How can a small protein cover a patch of aromatic and aliphatic side chains while also accommodating the arginines and aspartates among them? That is the problem posed by a largely helical site on the DUF6455 domain-containing protein from Roseobacteraceae.

The target sequence: MGETRTVPDRRPKQTPRRPRPLGDRTDHYWRVLRMARANGTDLVAALDQGHLTSDDWAGMVQRCRGCAWADGCRRWLDDPEQALRDTPHDCVNRAHFASLRNRLQE

The starting design, an 88-residue minibinder: SPKIERAIKKLVKEVEKDVKEAKKQLRAAGASPKTVRKVAKKLRLMGLMMIALLRADGNPDGADEAIRKFLRWLRREFQEILEKVRNQ

Folding the sequences together gives this model.
Amino acid sequence: MGETRTVPDRRPKQTPRRPRPLGDRTDHYWRVLRMARANGTDLVAALDQGHLTSDDWAGMVQRCRGCAWADGCRRWLDDPEQALRDTPHDCVNRAHFASLRNRLQE
Amino acid sequence: SPKIERAIKKLVKEVEKDVKEAKKQLRAAGASPKTVRKVAKKLRLMGLMMIALLRADGNPDGADEAIRKFLRWLRREFQEILEKVRNQ
């Protein structure tokens, strides 16, 4: 490899195998809403009560768009089970959902 | 982005139109004034969540499609609420 060997690049090292596009904005908007419904997090109430800011909400969607578990998430959400379920461990927003549910309880 | 802000203005107009219609239908179904205000607020907050996403993303590509899908979903969510009111 003909890489520069005397002086490292000033930028942080970034070696992607190939470009991986972010997930679709609209699809992941719905995924976060569906996940919240499934795990019992009332996002509208959290926003109304000040536990979720507009920036927090946008960040949850953006984080979801970068999720490496997107295919697993789709299968989990498409499961016909209607009962409330705990947020799957692989969900990048799991901790945030749990925090919001706790904040909404008093 | 000027294009995103124009799309947001259109979205706000559509949400307010849907809220006005929703209030009308809820009153016709016998909902209390408190219920009408509560549902109207919920619909507006759902709209604010889409607005926040559009502003944070900033990419105008696909914004109109995202808004159209959002408005269809908003209307479907309202119909579920309305059916529950009618069945009480």

All structures here are computed, and each outcome is a prediction from a modeled interface, not a measurement. The binder meets the target through helices 2 and 3 and the loop between them. Each trial makes one mutation in the working design, the best variant so far, and is compared with it. Only improvements are carried forward.

What does D57T do in helix 2? Binder D57 lies against target R25 and forms salt bridges with target R25 and R65. The mutation is predicted to be tolerated. Threonine touches and hydrogen-bonds to R25, while binder A66 gains contact with target T26 and binder L45 loses target L47. The new contacts may offset the lost ones.

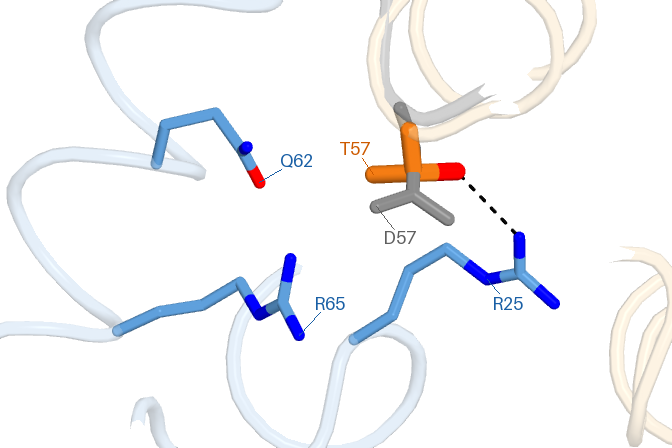
D57T beside target R25, Q62 and R65, with the old side chain gray, the new one orange and target residues blue. In every panel, a dashed line is a polar contact in that particular model; the text counts only contacts that most of the models share.

How does F70M fare in helix 3? The binder's phenylalanine only grazes target Y29 and W30. The predicted effect is neutral. Methionine rests against Y29, suggesting that a flexible nonpolar side chain can substitute for the ring.

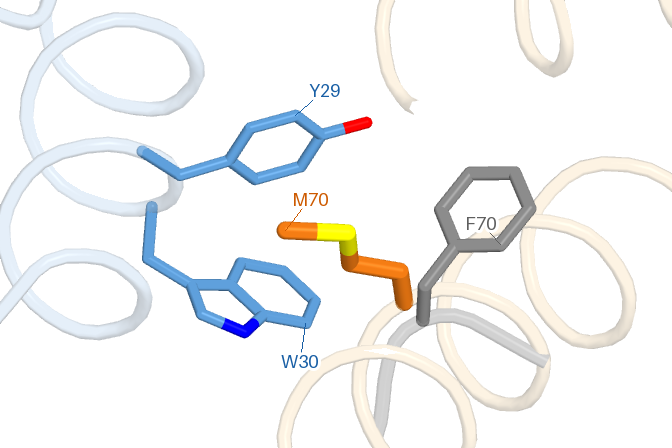
F70M with target Y29 and W30.

What follows from A52N in helix 2? The alanine sits against target S54. This mutation is predicted to weaken binding. Asparagine trades that packing for a hydrogen bond to S54, which may not repay the cost of stripping water from a larger, polar group.

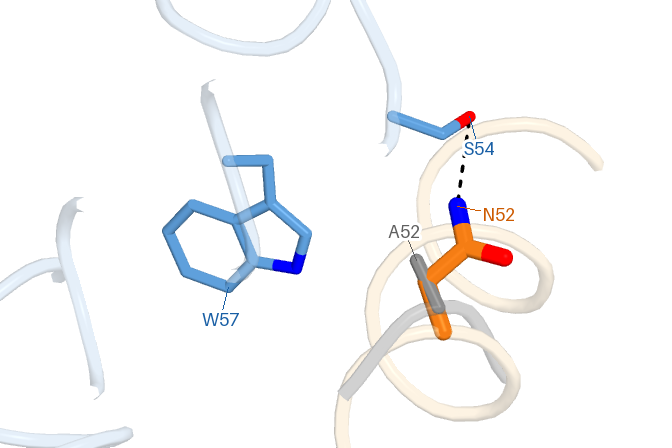
A52N near target S54 and W57.

What is the effect of L53R, one position along? The leucine nestles against target R25, Y29 and V61. Arginine is predicted to be severely damaging. The model yields no reliable placement of the binder, so new contacts cannot be described. A long, positive side chain probably suits neither the nonpolar surface nor the nearby R25.

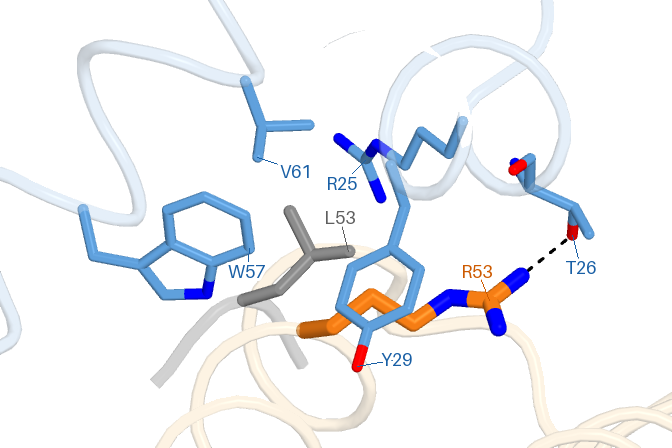
L53R among target R25, T26, Y29, W57 and V61.

How does M50V compare? This helix 2 methionine leans on target Y29. Predicted binding is essentially unchanged. Valine reaches the same tyrosine, so a shorter nonpolar side chain appears sufficient.

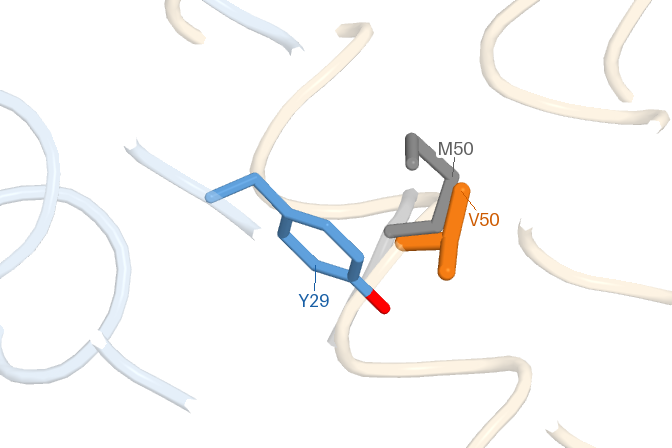
M50V beside target Y29.

What happens with K69D, a charge reversal in helix 3? The lysine makes only glancing contact with target T26 and W30. The mutation is predicted to be beneficial, and it enters the working design. Aspartate settles against W30, although the gain may owe more to removing the long, positive lysine than to that contact.

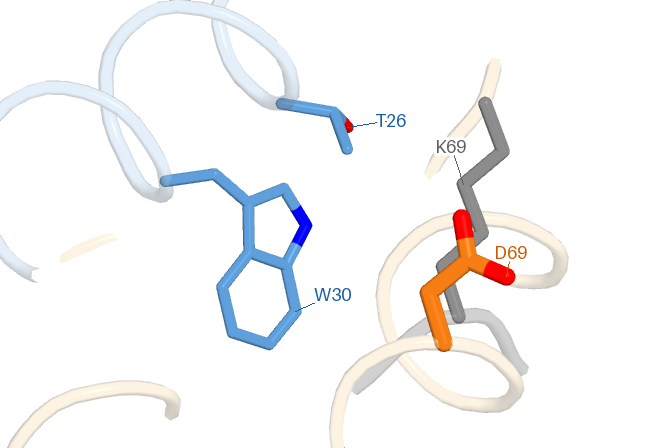
K69D with target T26 and W30.

What does M46F do in helix 2? The methionine just brushes target V44. The substitution is predicted to be deleterious. Phenylalanine makes fuller contact with V44, while binder D69 loses target W30. The rigid ring may be awkward to accommodate here.

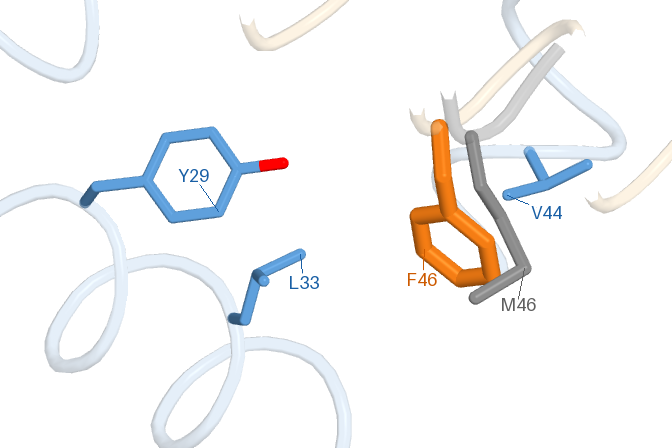
M46F near target Y29, L33 and V44.

How does the interface respond to M49Q? From helix 2, the methionine touches target L43, L47 and W57, with a backbone hydrogen bond to W57. Glutamine is predicted to weaken binding greatly. It still meets L47 and W57 but loses L43 and the hydrogen bond. The side chains are similar in length, which suggests that a polar amide is poorly suited to this hydrophobic patch.

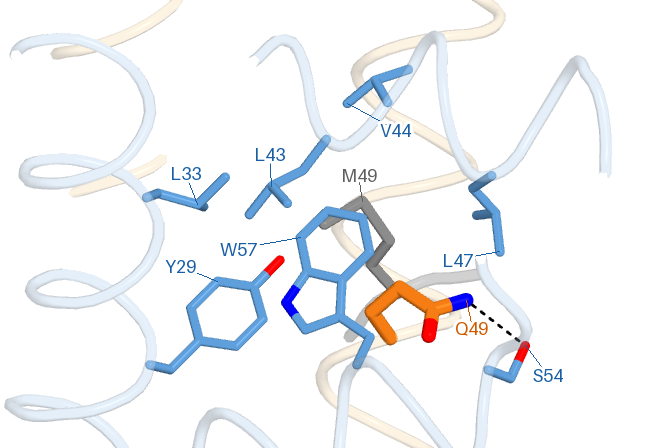
M49Q among target Y29, L33, L43, V44, L47, S54 and W57.

What about M46L? The working design still has methionine here, scarcely touching target V44. Leucine is predicted to strengthen binding and is kept alongside K69D. It lies against V44, and binder D69 loses target W30. Phenylalanine produces the same contact changes, so these do not explain the opposite outcomes. Leucine's smaller, branched shape may simply fit better.

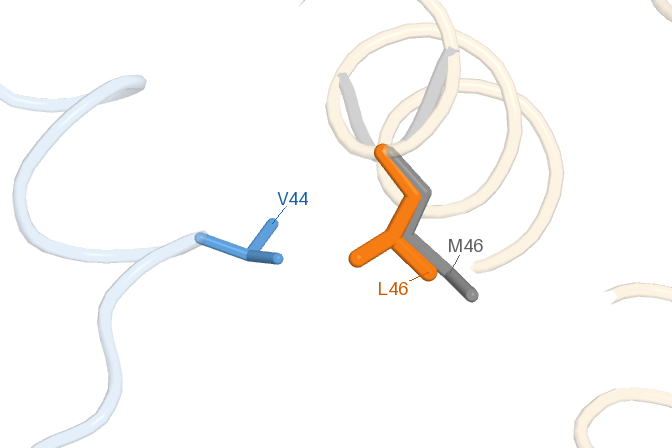
M46L beside target V44, with the old binder laid onto the new pose.

What comes of R76K in helix 3? The arginine has no persistent contact with the target. The exchange is predicted to be neutral. Lysine finds no lasting partner either, as might be expected when the charge is preserved at a position contributing little to the interface.

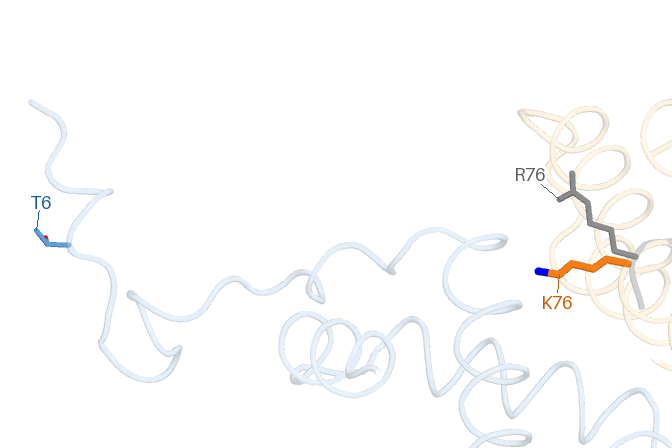
R76K with target T6.

How does D57N fare? The binder's aspartate touches target R25 and pairs with the charges of target R25 and R65. This mutation is predicted to be strongly deleterious. Asparagine touches and hydrogen-bonds to R25, the salt bridges disappear, and the binder shifts on the target. Charge loss alone is an incomplete explanation, since threonine is tolerated in the starting design. Side-chain shape or the intervening mutations may matter.

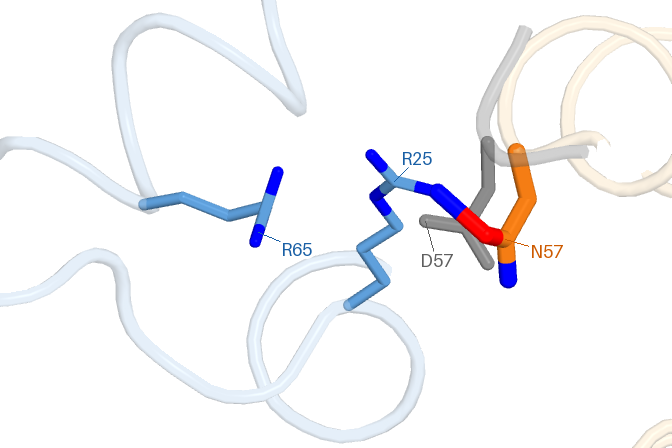
D57N near target R25 and R65.

What happens when W73G removes a side chain from helix 3? The tryptophan rests on target W30. The mutation is predicted to be advantageous and joins M46L/K69D in the working design. Glycine hardly reaches W30, but contacts change along helix 2. Binder L46 gains target L33 and a backbone hydrogen bond to target Y29. Binder M49 gains Y29 and loses target L43, and binder D57 stops packing against target R25. Removing the bulky ring plausibly lets the binder seat itself more favorably.

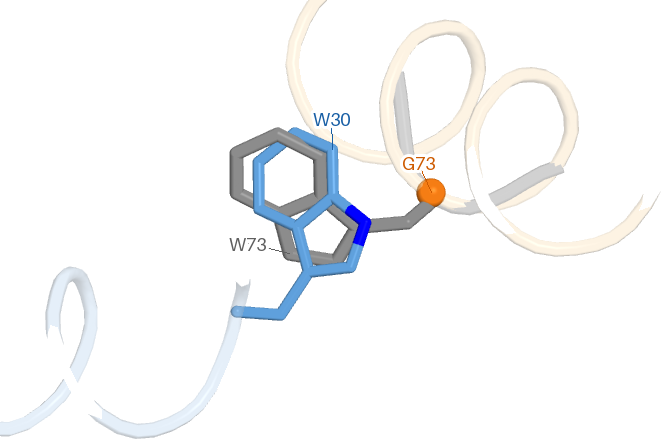
W73G beside target W30, with the old binder laid onto the new pose.

What does G73N do at the same position? The glycine has only marginal contact with target W30. Asparagine is predicted to be tolerated, so glycine stays. The new side chain lies against W30, while binder E80 loses its salt bridge to target R37, and these changes may cancel.

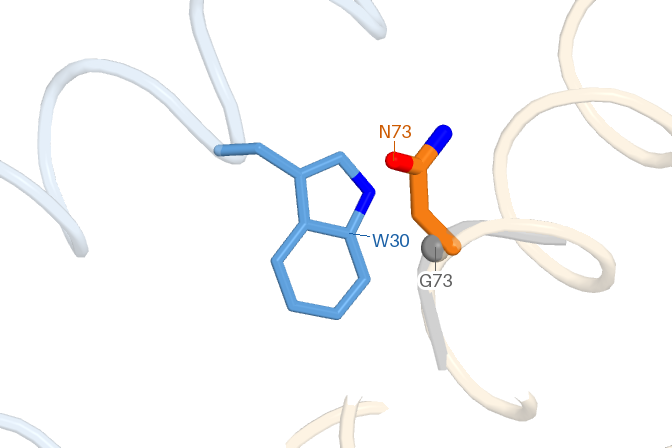
G73N with target W30.

How does N59E affect the binder's loop? The asparagine makes a backbone hydrogen bond with target R25. Binding is predicted to stay about the same. Glutamate preserves that bond, which probably depends little on the side chain at this position.

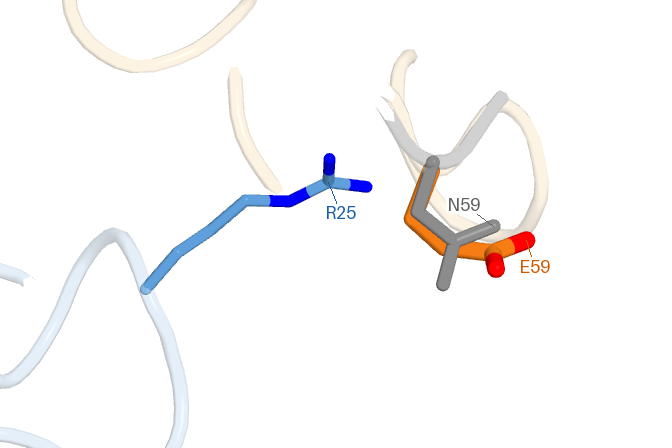
N59E beside target R25.

What is the result of F70D? In the working design, the phenylalanine now sits against target Y29 and W30. Aspartate is predicted to be highly damaging. It exchanges those contacts for a salt bridge to target R25 and a hydrogen bond to target T26. Meanwhile, binder D57 and N59 lose their bonds to R25, and binder L53 loses target Q62. The new charge seems to compete for an arginine already engaged, while sacrificing nonpolar packing that methionine partly preserves.

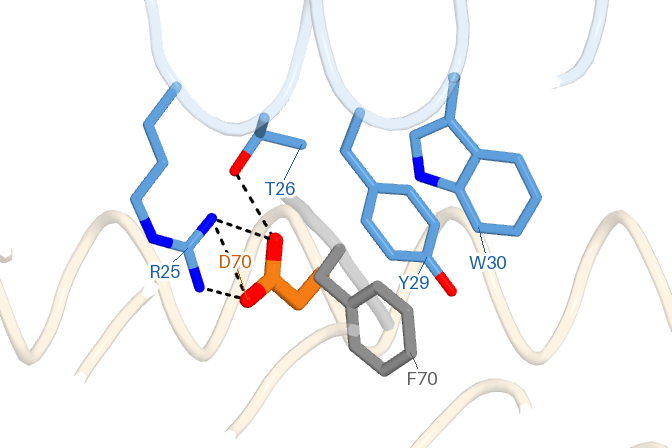
F70D among target R25, T26, Y29 and W30.

How does D69N compare? Binder D69 now touches target T26 and lies near the like charge of target D24. The mutation is predicted to be neutral, and aspartate stays. Asparagine keeps the T26 contact without the like-charge pairing. This suggests that the benefit of K69D does not require a negative charge.

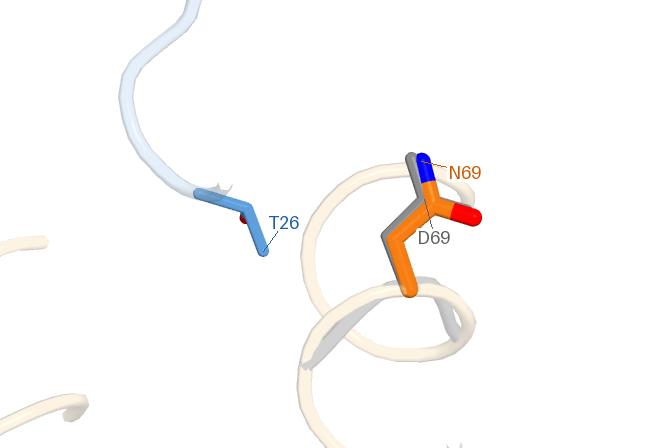
D69N beside target T26.

The best design overall carries M46L/K69D/W73G. It is predicted to bind far better than the start, and its interface is modeled with confidence.

Its sequence: SPKIERAIKKLVKEVEKDVKEAKKQLRAAGASPKTVRKVAKKLRLLGLMMIALLRADGNPDGADEAIRDFLRGLRREFQEILEKVRNQ

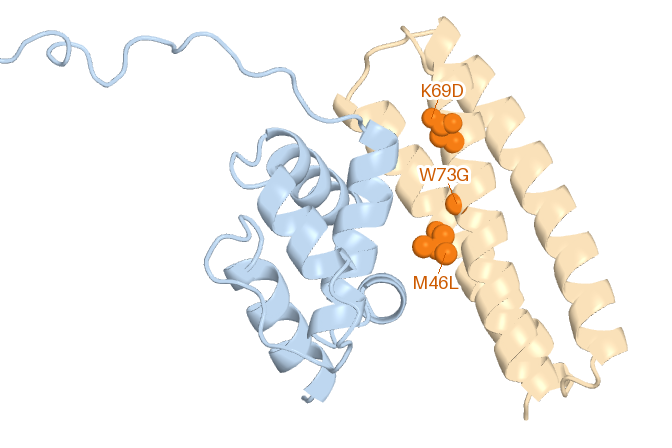
The final complex, with the target pale blue, the binder pale orange and the side chains changed by M46L/K69D/W73G as orange spheres.

For this target, the predictions favor a nonpolar face on binder helix 2. L45, L46, M49 and L53 together cover target Y29, L33, V44, L47, W57 and V61, and the substitutions tried at binder positions 49 and 53 are especially costly. Binder position 46 prefers leucine to methionine or phenylalanine, 50 accepts methionine or valine, and 52 prefers alanine to asparagine. On helix 3, position 70 favors a nonpolar side chain facing the target's aromatic rings, 69 a short polar one, and 73 something smaller than tryptophan.

Around that face, the favored design pairs binder D57 with target R25 and R65, binder E77 and E80 with target R37, and binder K41 with target D48, though of these only position 57 is varied. Binder positions 59 and 76 tolerate the changes tried. The predictions argue against polar or charged replacements at binder positions 49, 53 and 70, against asparagine at 57, and against giving up packing merely to gain a hydrogen bond or salt bridge.